# Side-chain chemistry at an antibody interface with MMS2

A surface that mixes hydrophobic side chains with charged ones poses a double problem, because a binder must cover the former without leaving the latter deprived of both water and partners. The site studied here on the ubiquitin-conjugating enzyme variant MMS2 was of this kind, with phenylalanine and leucines lying among glutamates on a helix flanked by loops. All structures and binding effects described here were computed, and none was measured.

Target sequence: MSKVPRNFRLLEELEKGEKGFGPESCSYGLADSDDITMTKWNGTILGPPHSNHENRIYSLSIDCGPNYPDSPPKVTFISKINLPCVNPTTGEVQTDFHTLRDWKRAYTMETLLLDLRKEMATPANKKLRQPKEGETF

Starting antibody Fv: VH: EVQLVQSGAEVKKPGESLKISCKGSGYTFTNYAIAWVRQMPGKGLEWMGMIIPSELYARYSPSFQGQVTISADKSITTAYLQWSSLKASDTAMYYCARRRLLGSRIEDYWGQGTLVTVSS VL: DIVMTQTPLSSPVTLGQPASISCRSSQSLLVRNGRTYLSWLQQRPGQPPRLLIYKVSNRYSGVPDRFSGSGAGTDFTLKISRVEAEDVGVYYCMQSSLLLDTFGGGTKVEIK

The predicted pose of the binder on its target:
């Protein structure tokens, strides 16, 4: 059985993102709908309830390089967030974040966004003081 | 000038195999999908599936999944539609079309069609 | 699966008079990005199909302005303001998801 090629896998992810998935807590789509390389993506995360992130909408940039999905994407928060896995100066999600560190070909942009949302809700992180809503890196 | 040139008409018997072709020219072949469309005699258009030549990967309409094989050869900018065992019900006109993957998602250039006749 | 239903099946029209063709989808074609990928194709007798209208209302290059498209959600219309002899043929609506296209059943336009 052959592996699903990068571009076809990204088309499948785009199709799922256009239809929506699960509760509307996360979404993603192409940054430029005409970009045939499908490299640059936008993501959003709705901050989880019972946390200091609650009701905030976080914008992210997702870069699916030429080796995606064999290699993880590069992920950067645009909306400011105080979260240990996010570089406080650049907004980049650190490569030691478990989803990126343990990346598997089966993981998707959905997997990544949902795992980041779960991280916001952990006991260690849910009460962290957050930057002013609306600020960007 | 963008052109899609299809292989010639075919007359076959049930049970025979067949591979018909669609050669694209005048554009970067790997930047577009090639779709296949069936038109049975006196009937409407049916979208069969498409191939993404840069990936050599095909997607099929549910009605045609497992019924045909869509493939491509990038080196000669050609897409193919193939049957392993033809049925009389495969008698139809078959068109190829260049399909945009993103943006407008349209079939903007069409081949002239290949008539396939399957009869005993 | 999305089902595309066209009415009428046949539209005999007097030269110079308008024609109107309806297309209905079994579910909304509005995508979350705000776009609607609904196209109209023309197939003249003995010819391959050709594109007329894309994304509901955009005329493709070289298509006369007597052709217009409209609609939203599940209901779409192609209008020919004044039918000419060259407009005889079968017209198809088509929805496009990212990886799957679906045609309507077709509407034959003919001169009576």
């Amino acid at each position: 059985m052959s592996k699903v090629p990068r571009n076809f896998r990204l088309l499948e992810e785009l199709e799922k993102g256009e239809k929506g998935f699960g509760p509307e807590s996360c979404s993603y789509g192409l940054a430029d709908s005409d970009d045939i390389t499908m490299t640059k993506w936008n993501g959003t995360i709705l901050g989880p309830p019972h946390s200091n992130h609650e009701n905030r909408i976080y914008s992210l940039s997702i870069d699916c390089g030429p080796n995606y999905p064999d290699s993880p994407p590069k992920v950067t928060f645009i909306s400011k967030i105080n979260l240990p896995c996010v570089n406080p100066t650049t907004g980049e999600v650190q490569t030691d974040f478990h989803t990126l560190r343990d990346w598997k070909r089966a993981y998707t942009m959905e997997t990544l966004l949902l795992d980041l949302r779960k991280e916001m809700a952990t006991p260690a992180n849910k009460k962290l003081r957050q930057p002013k809503e609306g600020e960007t890196f | 000038e963008v052109q899609l040139v299809q292989s010639g008409a075919e007359v076959k018997k049930p049970g025979e195999s067949l591979k018909i072709s669609c050669k694209g020219s005048g554009y970067t072949f790997t930047n577009y999908a090639i779709a296949w469309v069936r038109q049975m005699p006196g009937k409407g258009l049916e979208w069969m599936g498409m191939i993404i030549p840069s990936e050599l990967y095909a997607r099929y309409s549910p009605s045609f999944q497992g019924q045909v094989t869509i493939s491509a050869d990038k080196s000669i900018t050609t897409a193919y539609l193939q049957w392993s065992s033809l049925k009389a019900s495969d008698t139809a006109m078959y068109y190829c079309a260049r399909r945009r993957l993103l943006g407008s998602r349209i079939e903007d250039y069409w081949g002239q069609g290949t008539l396939v006749t399957v009869s005993s | 699966d999305i089902v595309m239903t066209q009415t009428p099946l046949s539209s005999p029209v007097t030269l110079g008079q308008p024609a109107s063709i309806s297309c209905r989808s079994s579910q909304s074609l509005l995508v979350r990005n705000g776009r609607t990928y609904l196209s109209w194709l023309q197939q003249r007798p003995g010819q391959p199909p050709r594109l007329l209208i894309y994304k509901v209302s955009n005329r493709y290059s070289g298509v006369p302005d007597r052709f217009s498209g409209s609609g939203a959600g599940t209901d779409f219309t192609l209008k020919i303001s004044r039918v000419e002899a060259e407009d005889v043929g079968v017209y198809y609506c088509m929805q496009s998801s990212l990886l799957l296209d679906t045609f309507g059943g077709g509407t034959k336009v003919e001169i009576k």

Residues were numbered sequentially along each chain, with antibody positions marked VH or VL. A script chose the edits, and each design was built from and compared with the best design so far.

## 1. VH I52L

VH I52, in CDR-H2, lay against target F8. Its replacement by leucine was predicted to strengthen binding greatly, and the edit was kept. Leucine retained the contact, while target L11 exchanged VL L98 for VH L101 as a partner. Moving the side-chain branch away from the backbone probably allowed a better fit beside the aromatic ring.

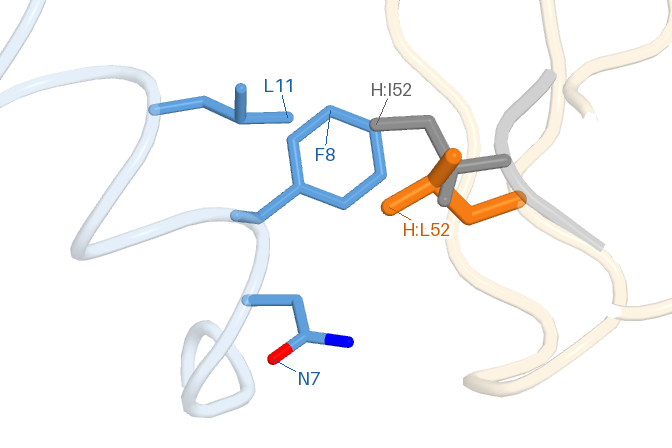
VH I52L is shown with target N7, F8 and L11, the old side chain in gray, the new in orange and the target residues in blue. Dashes in these pictures mark polar contacts in a single prediction; a bond that most other predictions lack is treated as absent in the text.

## 2. VL L98T

Threonine replaced VL L98, a CDR-L3 residue that touched target L14 and E15. By the model, this design was more likely to bind, and it became the best so far. Threonine only grazed target E15, and both the VH L101 contact with target L11 and a hydrogen bond from VL S97 to target E15 disappeared. These losses did not explain the gain, although a small polar residue may be easier to accommodate beside a carboxylate.

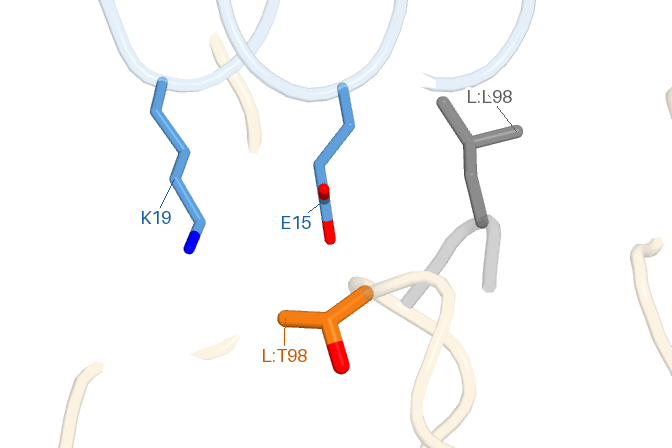
VL L98T is shown with target E15 and K19, the old binder superimposed on the new pose.

## 3. VH P53I

VH P53 in CDR-H2, which had no persistent contact with the target, was changed to isoleucine. Predicted binding was essentially unchanged, and proline stayed. Isoleucine also failed to engage the target, although VH L52 now reached target N7. The side chain at VH 53 appeared to contribute little.

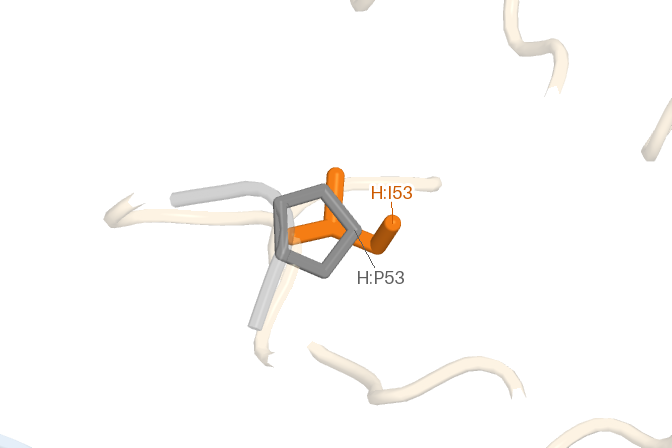
VH P53I is shown with no target residue near enough to be drawn.

## 4. VH E55W

Tryptophan replaced VH E55 in CDR-H2, which rested against target P5 and N7 and hydrogen-bonded to the backbone of target R6, N7 and F8. The edit was predicted to destabilize the complex severely and was dropped.

The indole touched target N7, F8 and L11 but made none of those backbone bonds. Elsewhere, gains that included salt bridges from VH R59 to target E15 and VH R100 to target D34 came with lost contacts at target V4, F8 and I36. The first turn of a helix exposes backbone NH groups, and the carboxylate probably capped them in a way that tryptophan could not.

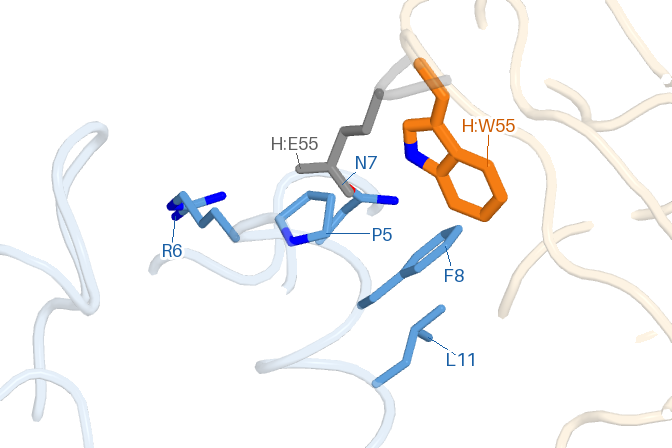
VH E55W is shown with target P5, R6, N7, F8 and L11.

## 5. VL R32E and T98L

This design combined glutamate at VL 32 with a return to leucine at VL 98. VL R32, in CDR-L1, had touched target E18 and G20 and shared a backbone hydrogen bond with E18, while VL T98 had brushed target E15. Together the edits were predicted to weaken binding greatly, and neither was retained.

Glutamate preserved the arginine's contacts, leucine regained target L14 and E15, and the VL S97 hydrogen bond returned. Added negative charge near target E18 may have compounded the cost of undoing the threonine edit, but the two effects were not separated.

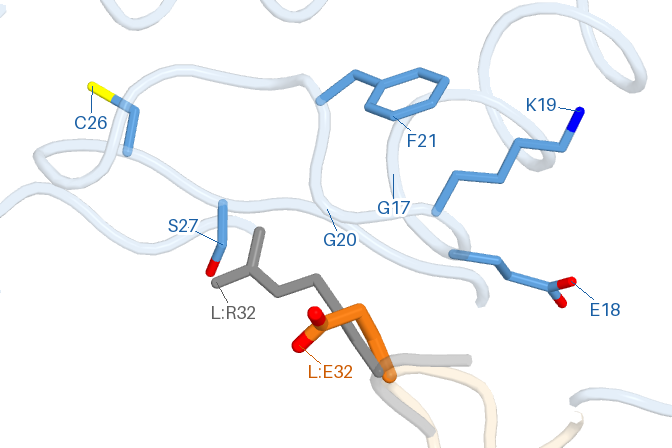
VL R32E is shown with target E18, G20 and nearby residues.

## 6. VL R35D and Y37F

Two CDR-L1 residues changed together: VL R35, which skimmed target S33, became aspartate, and VL Y37, which had no lasting target contact, became phenylalanine. The pair was predicted to stabilize the complex, and both edits were carried forward. Neither new residue engaged the target consistently, so the contacts offered no explanation and neither edit could be credited alone.

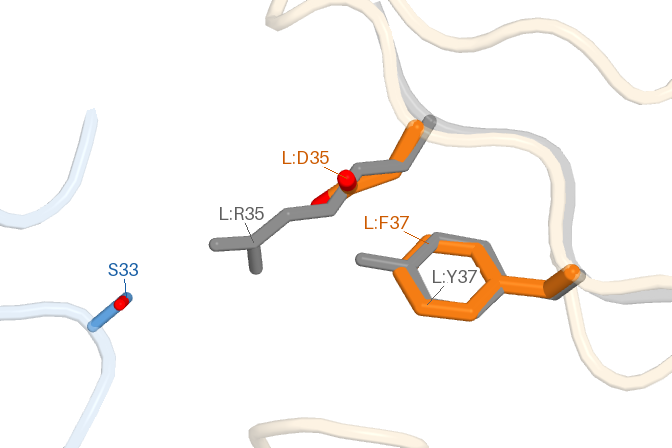
VL R35D and Y37F are shown with target S33.

## 7. VL T98I

VL T98, now resting against target E15, was replaced by isoleucine. The model made this design less likely to bind, so threonine remained. Isoleucine met target K19 instead, and neighbouring VL L99 lost target L11 and E12. As with leucine, a larger nonpolar side chain seemed less suited to this charged patch.

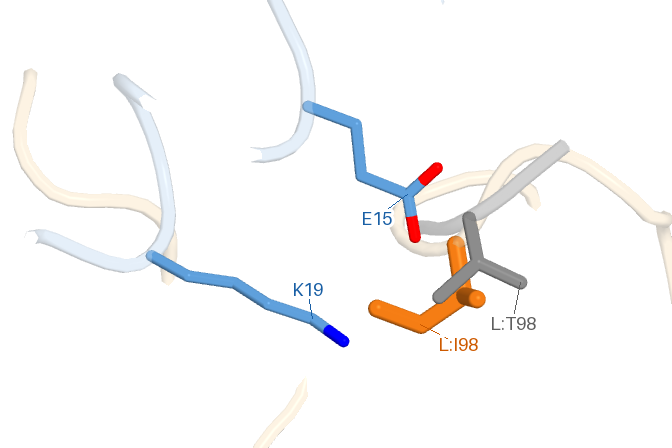
VL T98I is shown with target E15 and K19.

## 8. VH R59V

Valine replaced VH R59, a CDR-H2 residue that lay against target F8 and formed a salt bridge with target E12. Weaker binding was predicted, and the edit was set aside. Valine still touched the ring but could not pair with the glutamate, which pointed to the lost salt bridge as the likely cost.

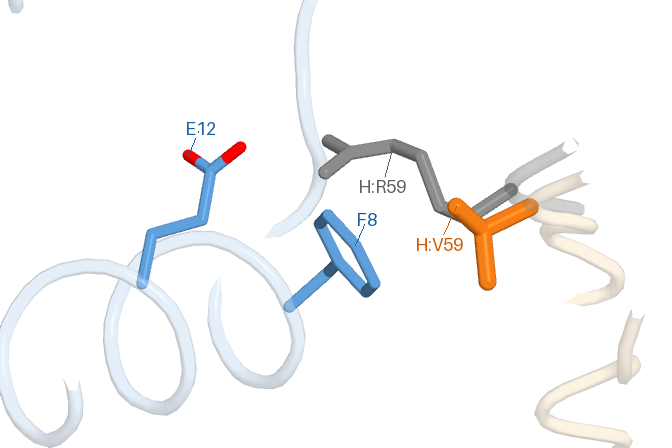
VH R59V is shown with target F8 and E12.

## 9. VH N31Q

VH N31 in CDR-H1, which touched target I36, was lengthened to glutamine. The complex was predicted to be about as stable as before, and asparagine was retained. Glutamine kept the contact, and VL R32 gained one with target K19. Either amide apparently fitted here.

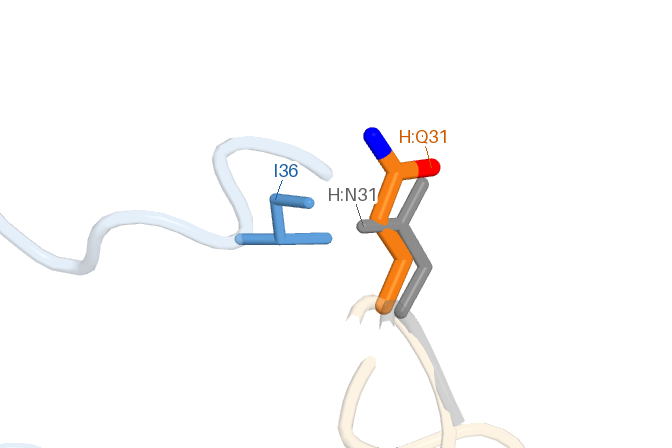
VH N31Q is shown with target I36.

## 10. VH G103K and R105E

In CDR-H3, lysine replaced VH G103, which grazed target S33 and D34, and glutamate replaced VH R105, which formed a salt bridge with target E18. The combination was predicted to destabilize the complex and was not kept.

Lysine touched target S33 and paired with D34, while glutamate paired with target K19. Hydrophobic contacts formed at target L11 and I36, but VL V31 lost target E18 and VL L99 lost its backbone hydrogen bond to target E15. The new interactions may not have repaid those surrendered along the helix, though neither edit was tested alone.

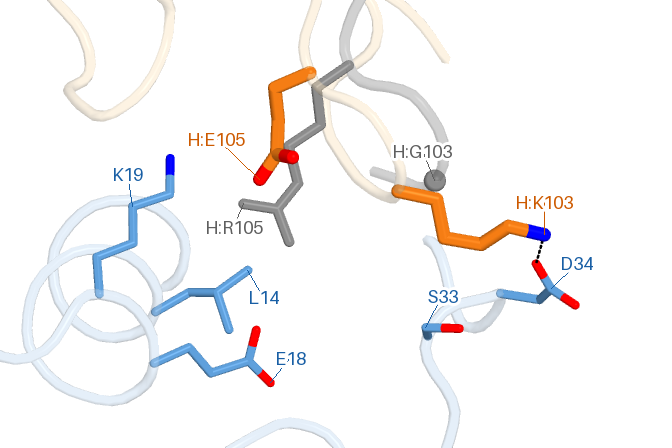
VH G103K and R105E are shown with target L14, E18, K19, S33 and D34.

## 11. VL V31T

VL V31 in CDR-L1, which lay against target E18, became threonine. By the model, the design was about equally likely to bind, and valine stayed. Threonine made the same contact, suggesting that a hydroxyl was tolerated in a side chain of similar shape.

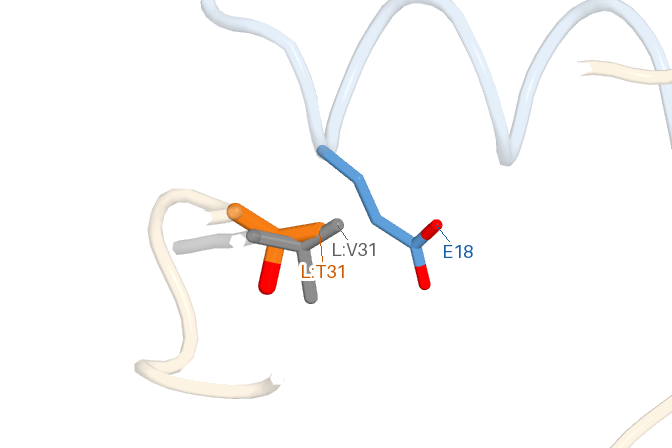
VL V31T is shown with target E18.

## 12. VH E55N

Asparagine replaced VH E55, the hydrogen-bond partner of the target backbone from R6 to F8. A large loss of binding strength was predicted, and glutamate was retained. Asparagine touched target P5, and both it and VH S54 hydrogen-bonded to target N7, but the original backbone network was lost. A shorter, neutral side chain probably lacked the reach and charge to cap the helix.

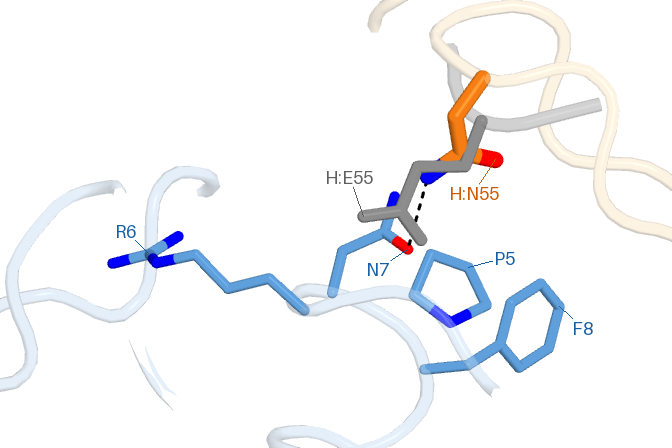
VH E55N is shown with target P5, R6, N7 and F8.

## 13. VL V31I

VL V31, in contact with target E18, was enlarged to isoleucine. This left predicted binding much the same, and the edit was not adopted. Isoleucine also touched target E18, so the position seemed indifferent among the β-branched residues tried.

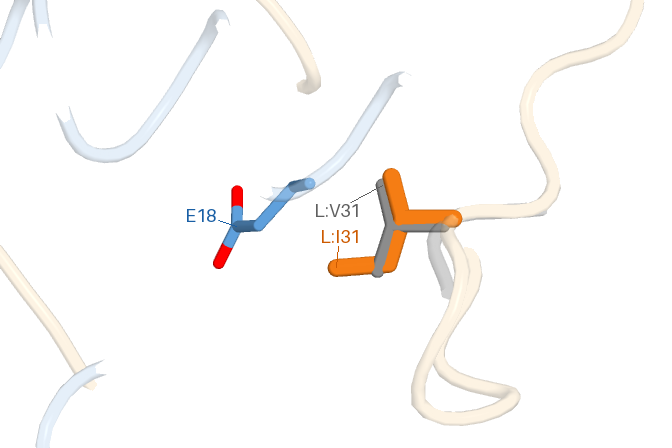
VL V31I is shown with target E18.

## 14. VH L52Y

Tyrosine took the place of VH L52, which sat against target F8. The edit was predicted to weaken binding and was discarded. Tyrosine touched and hydrogen-bonded to target N7 but no longer met F8. The polar bond apparently did not make up for leucine's hydrophobic fit.

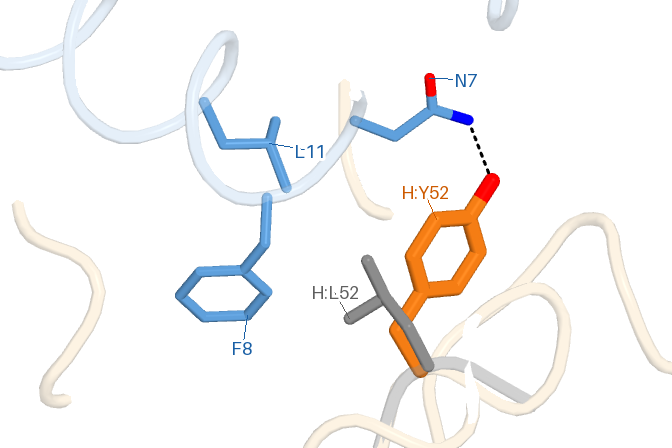
VH L52Y is shown with target N7, F8 and L11.

## 15. VH L52W

VH L52, beside target F8, was changed to tryptophan. The resulting design was less likely to bind, by the model, and leucine stayed. Tryptophan reached target N7, F8, L11, I36 and M38. VH L101 and L102 replaced VH N31 against target I36, while VL L99 lost target F8. Despite its wider reach, the bulky ring probably disturbed the surrounding fit.

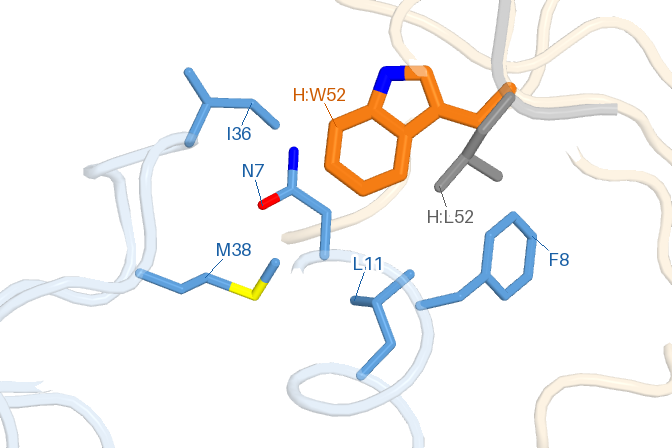
VH L52W is shown with target N7, F8, L11, I36 and M38.

## 16. VH E55F

Phenylalanine was substituted for VH E55, which touched target P5 and N7 and bonded to the first helical turn. The edit was predicted to destabilize the complex greatly and was rejected. The model gave no reliable pose from which to read contacts. A side chain unable to cap the helix was a plausible cause, as with tryptophan and asparagine.

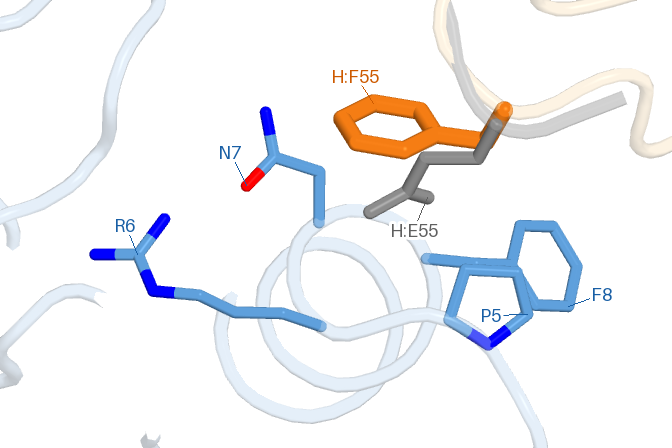
VH E55F is shown with target P5, R6, N7 and F8.

## 17. VH L52F

Phenylalanine replaced VH L52 at its contact with target F8. Binding was predicted to weaken, so leucine was kept. The new ring touched target N7 and F8, but VH M50 lost its contact with the latter. Together with tyrosine and tryptophan, this suggested that aromatic rings fitted the space less well than leucine.

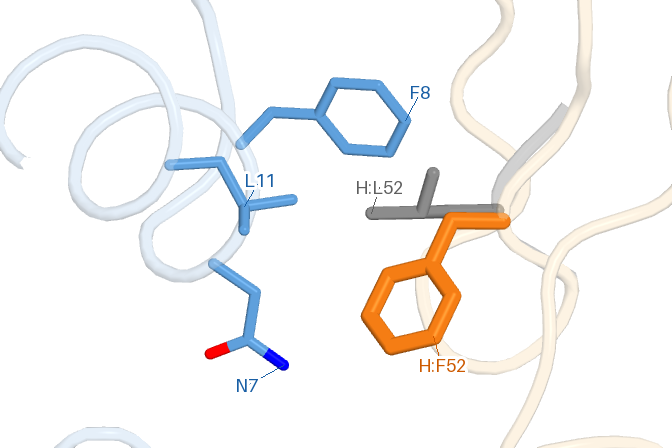
VH L52F is shown with target N7, F8 and L11.

## The best design and the preferences of the site

Design 6 was the best overall, carrying VH I52L and VL R35D, Y37F and L98T. It was predicted to bind far more strongly than the starting Fv, and its interface was modelled with confidence.

Final sequence: VH: EVQLVQSGAEVKKPGESLKISCKGSGYTFTNYAIAWVRQMPGKGLEWMGMILPSELYARYSPSFQGQVTISADKSITTAYLQWSSLKASDTAMYYCARRRLLGSRIEDYWGQGTLVTVSS VL: DIVMTQTPLSSPVTLGQPASISCRSSQSLLVRNGDTFLSWLQQRPGQPPRLLIYKVSNRYSGVPDRFSGSGAGTDFTLKISRVEAEDVGVYYCMQSSTLLDTFGGGTKVEIK

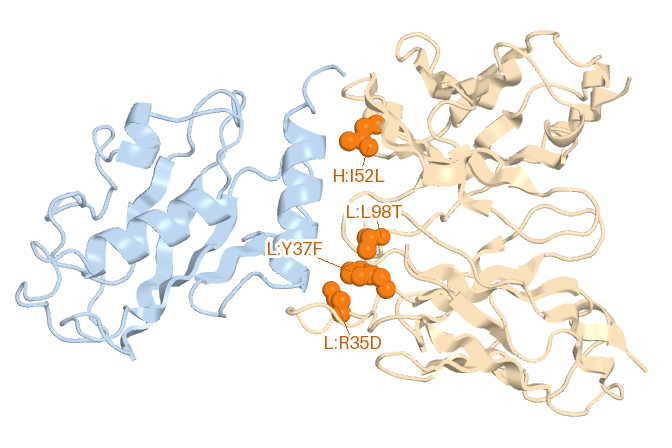
The final complex is shown with the target in pale blue, the binder in pale orange and the side chains that differ from the start as orange spheres.

The predictions favored glutamate at VH 55, bonded to the backbone at the start of the target helix, and every replacement tried there carried a large penalty. They also favored leucine at VH 52, which joined VH M50, Y57 and R59 and VL L99 around target F8. Arginines met the target's acids, with VH R59, VH R105 and VL R32 pairing with target E12, E18 and E24, respectively, although only VH R59 was tested alone.

At the margins, the model preferred the small, polar threonine at VL 98 and, for unexplained reasons, the pair VL D35 and F37, while VH 31 and VL 31 tolerated conservative edits. It disfavored aromatic residues at VH 52, larger aliphatic residues at VL 98 and designs that removed the salt-bridging arginines. Additional contacts brought no predicted benefit when they came at the expense of the helix cap or the fit around target F8.